# Editing a minibinder against Brevibacillus 8-oxo-dGTP diphosphatase

The target is 8-oxo-dGTP diphosphatase from Brevibacillus, an enzyme that hydrolyzes an oxidized guanine nucleotide.

Target sequence: MIRYTICFLKQGSRFLMLNRFHPPTMGLWNGVGGKIEPGESPLMSVLREVWEETGIRLETATYKGVISWKLDGSLTGGMHAFLAELPDDLIYATPSLVEEGVLAWKEEDWLLHPDNSGVPENLPLFLPVMLSTTDCFAYHFDYSKGRVVAHEKRPLPELIK

The site brings together the target's N-terminal M1 and I2, a largely nonpolar patch around P42, Y63 and F82, a strand surface carrying H140, E152 and R154, and the C-terminal tail from L156 to I160. A 63-residue minibinder meets it with helices 2 and 3 and the loop between them.

Starting binder sequence: MTEDEIYERKFEQLVERLRKDGKEKEAEAAERIRDILKEWGHTPKEILFTVKAILEIIEEQRQ

Predicted structure:
Amino acid sequence: MIRYTICFLKQGSRFLMLNRFHPPTMGLWNGVGGKIEPGESPLMSVLREVWEETGIRLETATYKGVISWKLDGSLTGGMHAFLAELPDDLIYATPSLVEEGVLAWKEEDWLLHPDNSGVPENLPLFLPVMLSTTDCFAYHFDYSKGRVVAHEKRPLPELIK
Amino acid sequence: MTEDEIYERKFEQLVERLRKDGKEKEAEAAERIRDILKEWGHTPKEILFTVKAILEIIEEQRQ
Repeated sequence: MIRYTICFLKQGSRFLMLNRFHPPTMGLWNGVGGKIEPGESPLMSVLREVWEETGIRLETATYKGVISWKLDGSLTGGMHAFLAELPDDLIYATPSLVEEGVLAWKEEDWLLHPDNSGVPENLPLFLPVMLSTTDCFAYHFDYSKGRVVAHEKRPLPELIK
Repeated sequence: MTEDEIYERKFEQLVERLRKDGKEKEAEAAERIRDILKEWGHTPKEILFTVKAILEIIEEQRQ
């Protein structure tokens, strides 16, 4: 089931990233997010998770699409992805130790460097697309033994006028 | 009825309701998203919930 949300919190050329203490991306830098609770929409969920994990109150976030993955031939999960532009004057001191892990500012170039092993393997395959266009995509990642072995993206229909 | 058949029917009902309400763009989007997810092997249940979630996101993001 696609039951998770993720938000990439952007301020200029950098992102506020979370290195989680626990699976599924334990020890890797990723966006802020989590499991959608009963009765929550994905947008309600992502705004709540950003508040809970960072203390930042967002009024909204921009939907960028849906990411699904299949692990060793089983369809096992997915997340709705959002992007939020943080105010240029926001001051957020890092590193910050929070319940879920460690928050730190990471430069876009560092995150997307092709040899970066500090981020989930799928991140450089979807994040540049989300930053380069206002269009939403559906993404699919096939994993074998913890590695991405195939990936695909398809444009989502234009749903907002 | 199988679980798949139940959720396929629920999807058809969703699309029918959208069209009756004059939401043709949303109905067409739902069908196109279903086709994408079906190609990737998602079950009818997963398709229904994912399409409903995406439509809800879009509705909530409108000003």

All structures here are generated by a model, and the effects on binding are predictions from scoring those interfaces, not measurements. Each step edits the template, meaning the best design so far. Edited positions always belong to the binder.

## 1. W40F/I57V

W40 in helix 2 lies against target A138, Y139, H140 and R154 and hydrogen-bonds to E152. I57 in helix 3 meets target P42, Y63 and F82. The pair scores below the starting design, which remains the template. F40 loses Y139 and the hydrogen bond, while V57 trades P42 for target L43. Losing the indole NH may contribute, but the edits are not tested separately.

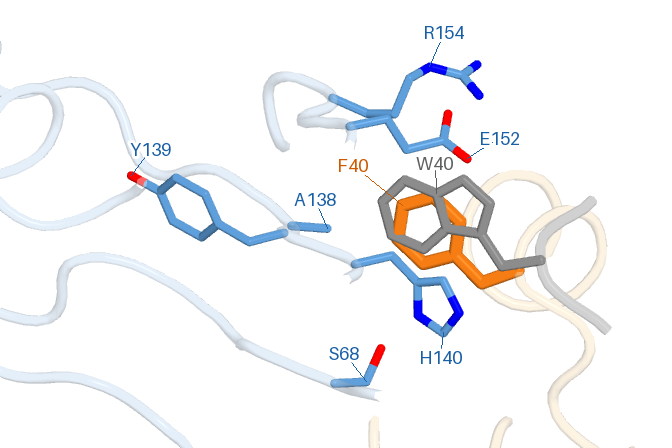
W40F, with the old side chain in gray, the new one in orange, and target residues including H140, E152 and R154 in blue. Dashes in these pictures mark polar contacts in a single prediction; only those that persist from model to model count as bonds in the text.

## 2. W40S/H42V/E46V

W40 covers the target's strand surface, loop residue H42 hydrogen-bonds to target S68 and touches L75, and E46 in helix 3 rests against target M1. Predicted affinity is far lower with these edits. The binder can no longer be placed reliably, so its new contacts are unknown. Shrinking three nearby interface residues probably removes too much support at once.

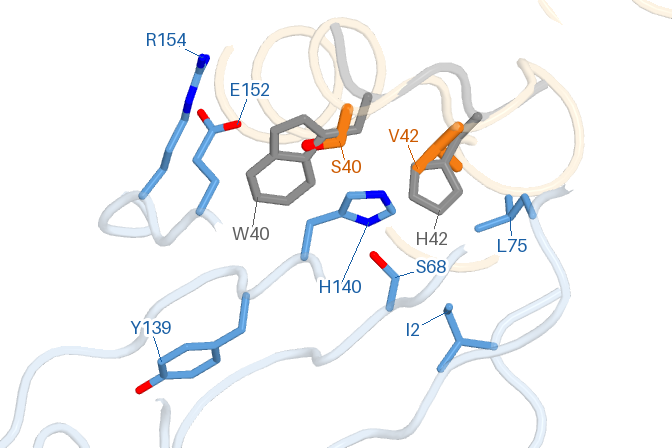
W40S and H42V near target S68, L75, H140, E152 and R154.

## 3. I36V

I36 in helix 2 leans on target R154. Shortening it is expected to hurt, and isoleucine stays. V36 still reaches R154, so no lost partner explains the result. The extra carbon of isoleucine may give a closer fit against the aliphatic part of the arginine.

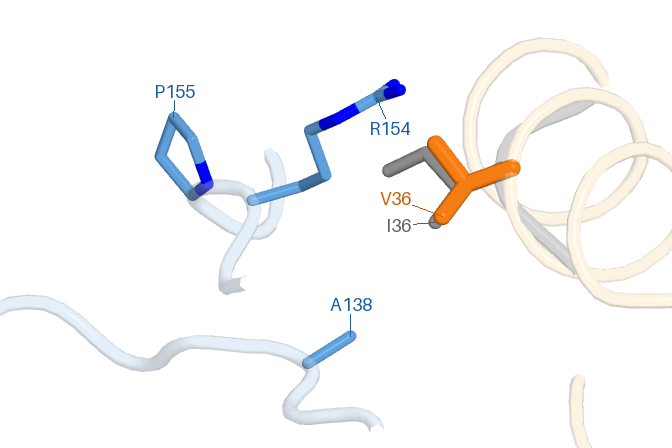
I36V beside target A138, R154 and P155.

## 4. R32P

R32 in helix 2 contacts target P157. The proline variant scores about level with the template and is not kept. P32 retains the contact, suggesting that it needs no positive charge. Proline usually strains a helix, though no net penalty shows here.

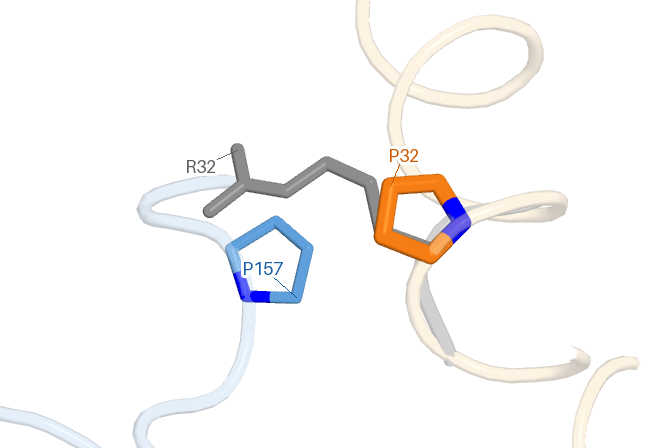
R32P next to target P157.

## 5. F49E

F49 in helix 3 lies against target M1. The edit is expected to help, and it enters the template. E49 gives up M1 and only grazes target R3. A carboxylate may suit the positive charge near R3 and the N-terminus better than a phenyl ring does, although no salt bridge appears.

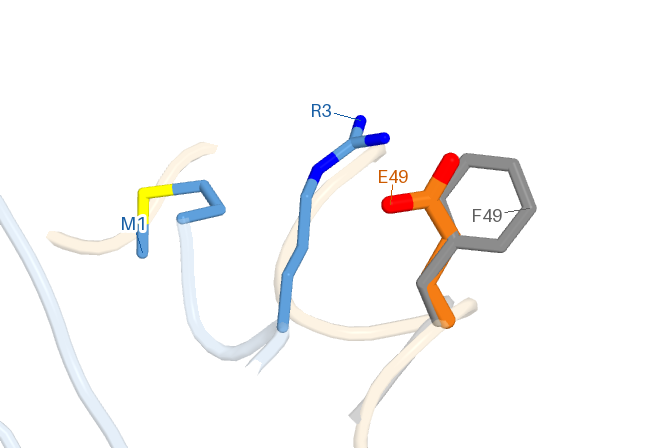
F49E near target M1 and R3.

## 6. G41D/E56M/E60L

Loop residue G41 just brushes target L75. In helix 3, E56 touches target S41, and E60 hydrogen-bonds to that serine while contacting target L43. Together the edits score below the template. D41 forms a salt bridge with target K70, but M56 scarcely reaches S41 and L60 has no lasting partner. The losses around the polar serine may outweigh the new charge pair.

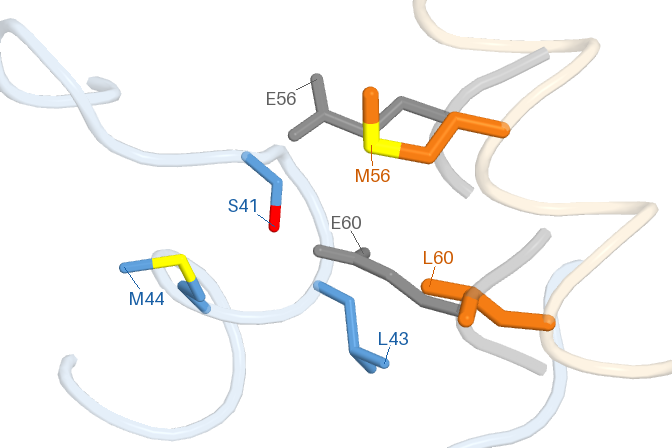
E60L and E56M beside target S41, L43 and M44.

## 7. E46Q

E46, early in helix 3, sits against target M1. Predicted affinity is lower with the amide, and Q46 keeps only a faint contact there. Because the two side chains are similar in size, the likely cause is the loss of negative charge near the target's N-terminus.

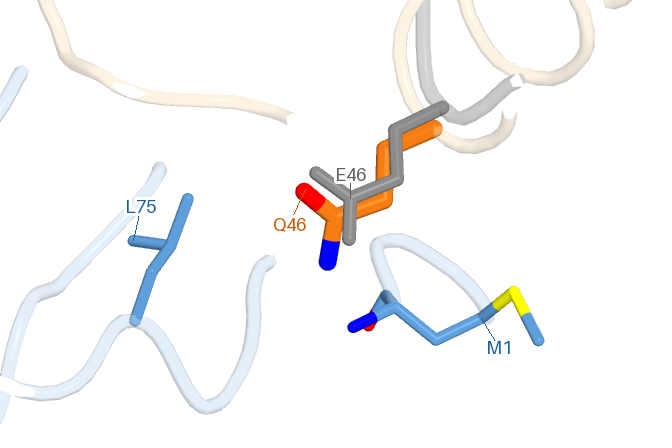
E46Q with target M1 and L75.

## 8. L55M

L55 in helix 3 makes only marginal contact with target L159. Methionine is expected to make little difference, so the template stands. M55 has no persistent target contact, which fits a peripheral position where either nonpolar side chain will do.

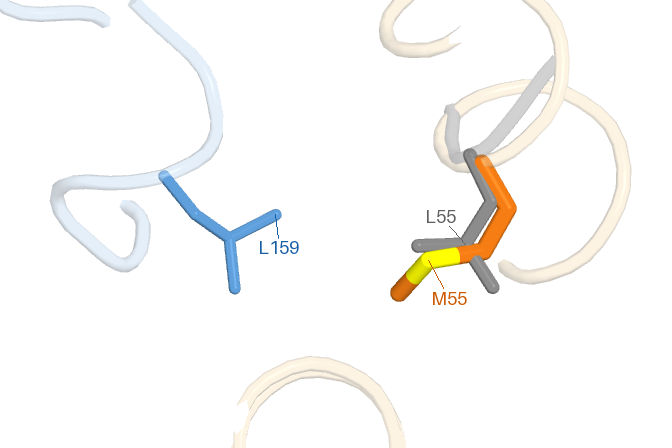
L55M near target L159.

## 9. I57M

I57 occupies the patch formed by target P42, Y63 and F82. Predicted affinity is about unchanged, and the edit is left out. M57 keeps all three partners, though binder I54 loses target Y63 and binder E60 loses target L43. The patch seems to accept more than one hydrophobic shape.

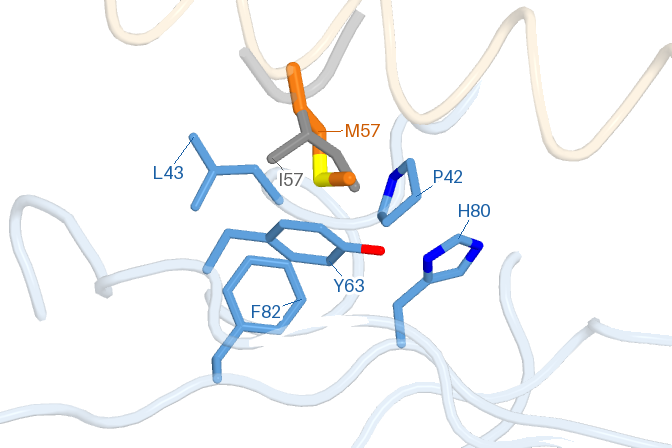
I57M among target P42, L43, Y63, H80 and F82.

## 10. R32Q/A53Q

R32 touches target P157, and the small A53 in helix 3 touches target P42. This pair scores above the template and is carried forward with F49E. Both contacts persist, and Q53 also reaches target H80 and hydrogen-bonds to it. Among other shifts, binder I33 and I54 gain target I160, and binder E49 meets target M1. The longer, polar side chain at 53 is a plausible source of the gain, but its effect cannot be separated from that of R32Q.

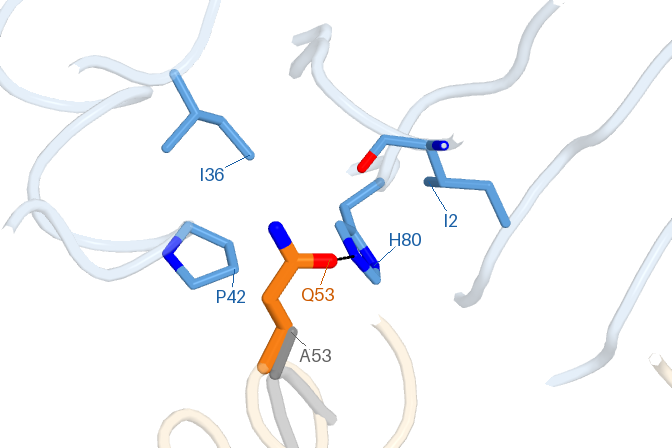
A53Q with target I2, I36, P42 and H80.

## 11. E26L/A29Y

In helix 2, E26 contacts target L159 and A29 contacts target P157. The combination is expected to hurt. Both new residues keep those partners and Y29 adds target L156, but binder I33, I54 and I58 all lose target I160. The bulky ring may displace the tail, although E26L could share the blame.

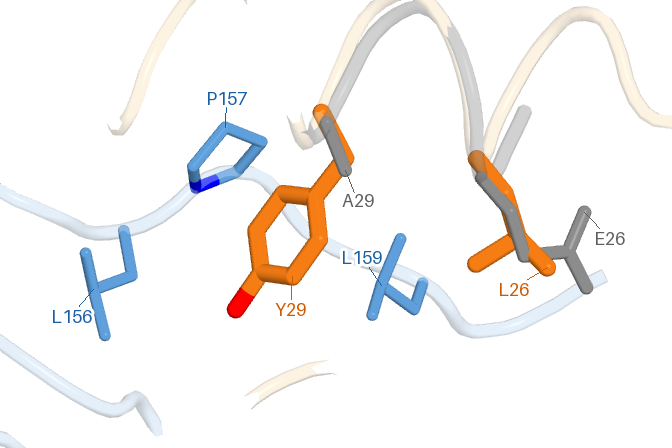
A29Y and E26L along target L156, P157 and L159.

## 12. H42F/I57V/I58A

H42 in the loop now touches only target L75. In helix 3, I57 meets target P42, Y63 and F82, and I58 meets target L159 and I160. Predicted affinity is higher, and all three edits join the template.

F42 spans target I2, S68 and L75, while V57 keeps Y63 and F82 and A58 keeps L159. Binder Q61 gains a hydrogen bond to the backbone of target Y63. The phenyl ring may suit its mostly nonpolar neighbors, and the smaller side chains may let the end of helix 3 settle closer. No single edit can be credited.

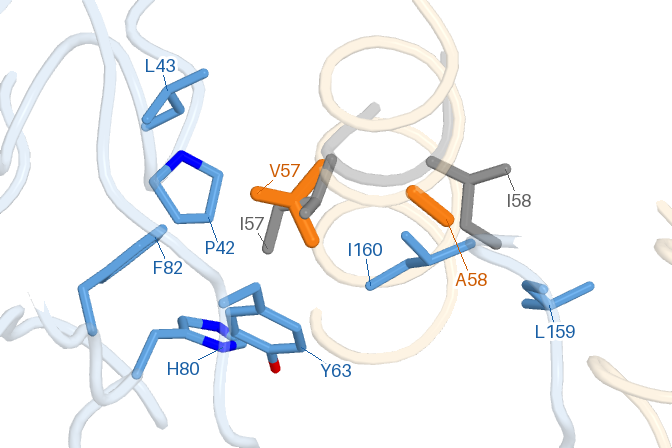
I57V and I58A facing target Y63, F82, L159 and I160.

## 13. K25Y/A29F/E46K

K25 in helix 2 skims target L159, A29 touches target P157 and L159, and E46 hydrogen-bonds to the backbone of target M1. The variant scores below the template. Y25 lies against target E158 and L159 and F29 keeps its partners, but K46 loses the hydrogen bond, and binder Q61 and R62 lose contacts with the tail. Charge reversal at 46 is a likely cost, in line with step 7, and crowding at 29 may add to it.

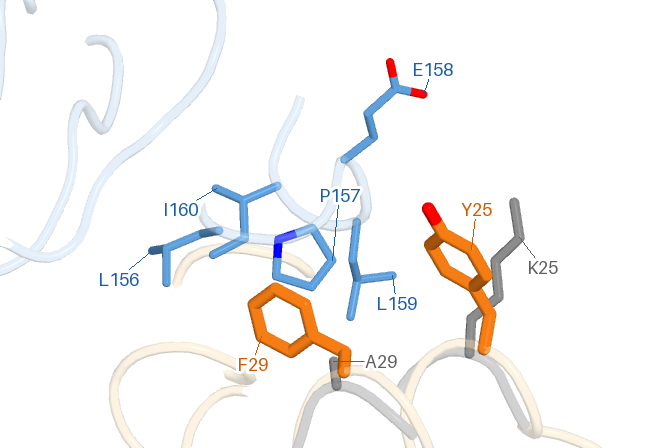
A29F and K25Y beside target P157, E158 and L159.

## 14. I54L

I54 in helix 3 is in loose contact with target Y63, V66 and H80. Leucine scores about the same and is not adopted. L54 sits against target Y63, H80, L156 and I160, but binder V57 loses target F82 and binder R62 loses its hydrogen bond to target L159. The gains and losses appear to cancel.

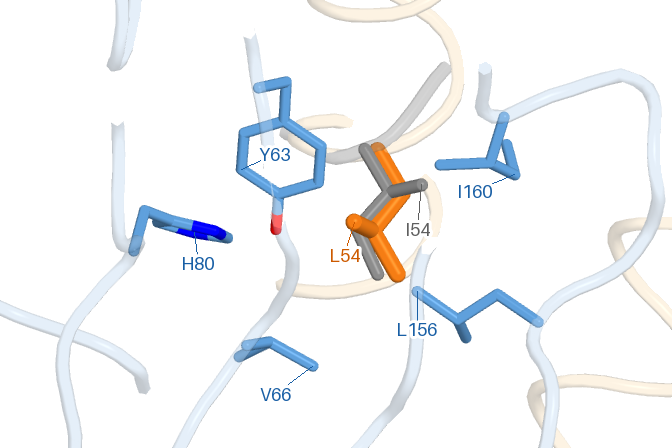
I54L among target Y63, V66, H80, L156 and I160.

## 15. A29G

The methyl group of A29 faces target P157 and L159. Removing it leaves predicted affinity essentially where it was, and the template keeps alanine. G29 hardly reaches either residue, so these contacts probably contribute little.

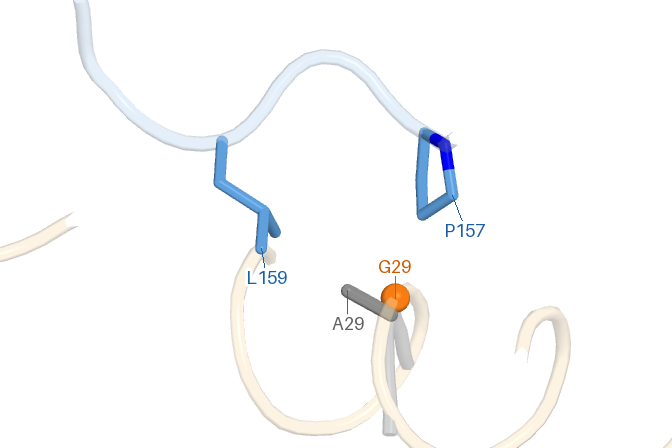
A29G opposite target P157 and L159.

## 16. K25R/I33V/L55D

K25 and L55 each graze target L159, while I33 in helix 2 rests on target L156 and P157. These edits are expected to hurt. R25 forms a salt bridge with target E158, V33 keeps both partners, and D55 meets target I160, but binder Q61 and R62 lose contacts with the tail. A carboxylate against a nonpolar side chain may be costly, and both aspartate and valine are relatively poor helix formers.

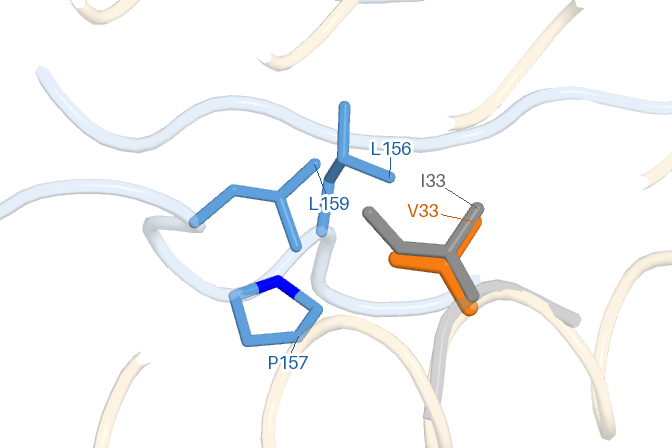
I33V with target L156, P157 and L159.

## 17. W40Q/Q53L/E56D

W40 covers the strand surface, Q53 hydrogen-bonds to target H80 and the backbone of I2, and E56 touches target S41. Predicted affinity comes out lower. Q40 hydrogen-bonds with target A138, H140 and E152 but loses Y139 and R154. L53 stays against target P42 and H80 without hydrogen bonds, and D56 has little contact with S41. The new polar contacts apparently cannot make up for the combined losses.

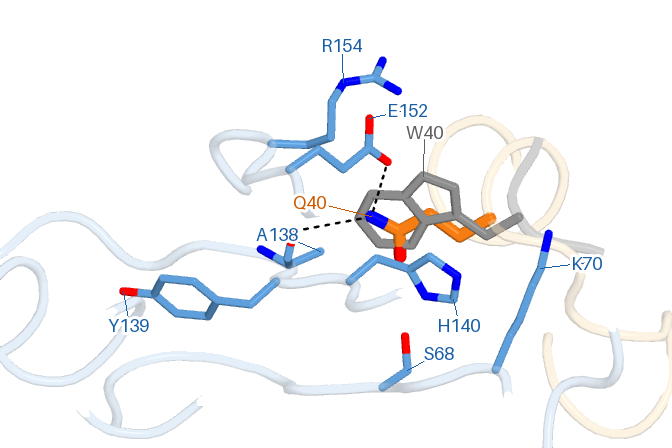
W40Q by target A138, Y139, H140, E152 and R154.

## 18. Q32H/Q61L

Q32 touches target P157. Q61, near the end of helix 3, hydrogen-bonds to the backbone of target A61 and Y63 and contacts Y63 and I160. The pair scores on a par with the template, which is retained. H32 keeps P157, and L61 lies against target L43 and Y63. Nonpolar contact may compensate for the lost hydrogen bonds.

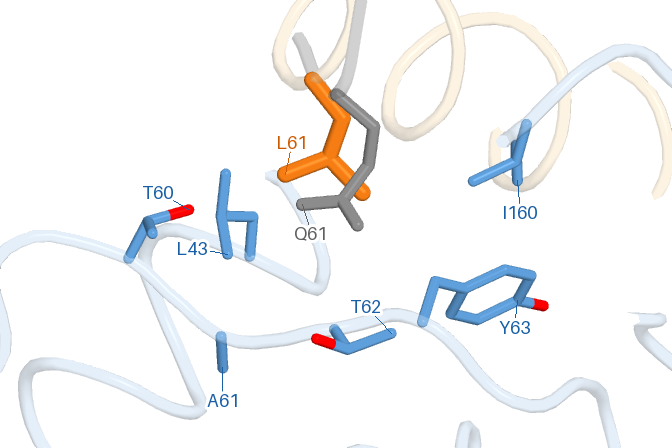
Q61L near target L43, A61, Y63 and I160.

## 19. W40F/I54M/E56V

W40 lies on the strands with its hydrogen bond to target E152, I54 lightly contacts target Y63, V66 and H80, and E56 meets target S41. The set is expected to be roughly neutral and is not carried forward. F40 again loses the hydrogen bond and target Y139, V56 only brushes S41, and M54 reaches target V66 and L156. A closer fit at 54 may offset the losses, or phenylalanine at 40 may simply cost little.

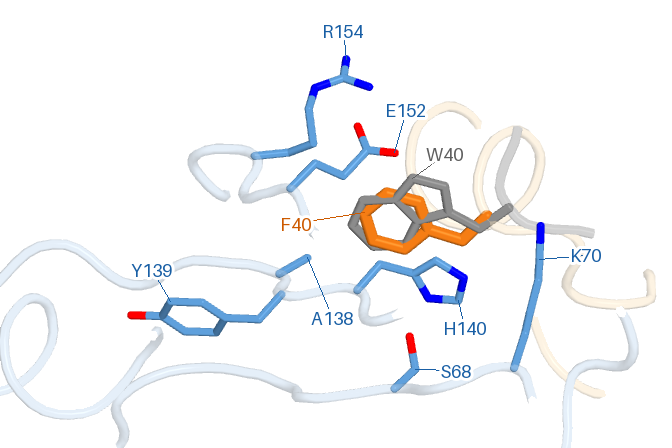
W40F with target A138, Y139, H140, E152 and R154.

## The final design

The best design is the template from step 12, which carries R32Q/H42F/F49E/A53Q/I57V/I58A. It scores far above the starting binder, and its interface is predicted with confidence.

Final binder sequence: MTEDEIYERKFEQLVERLRKDGKEKEAEAAEQIRDILKEWGFTPKEILETVKQILEVAEEQRQ

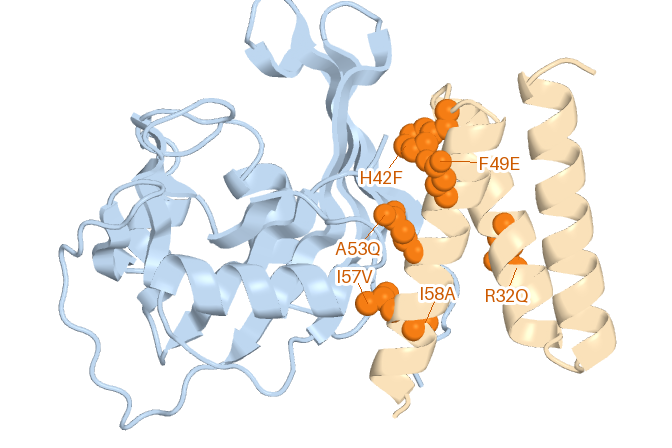
The final complex, with the target in pale blue, the binder in pale orange and the side chains that differ from the start as orange spheres.

## What this target wants from a binder

On the target's strand surface, the predictions favor an aromatic residue at binder position 40, supported by isoleucine at 36. Tryptophan offers both broad contact and a hydrogen bond to target E152, while phenylalanine is tolerated in one of two combinations. Near the target's N-terminus, single edits support glutamate at both 46 and 49.

Combined edits favor phenylalanine at 42 against target I2 and L75, glutamine at 53 to hydrogen-bond with target H80, and compact nonpolar residues at 57 and 58 facing target Y63, F82 and L159. The favored design also keeps glutamates at 56 and 60 beside target S41. Binder positions 32, 54 and 61 appear to allow some variety.

The predictions argue against shortening binder I36 or removing the negative charge at 46. Less directly, they disfavor nonaromatic polar residues at 40, large rings at 29, leucine at 60 and aspartate at 55. An added salt bridge is not expected to be enough when existing hydrogen bonds and nonpolar contacts are lost along the way.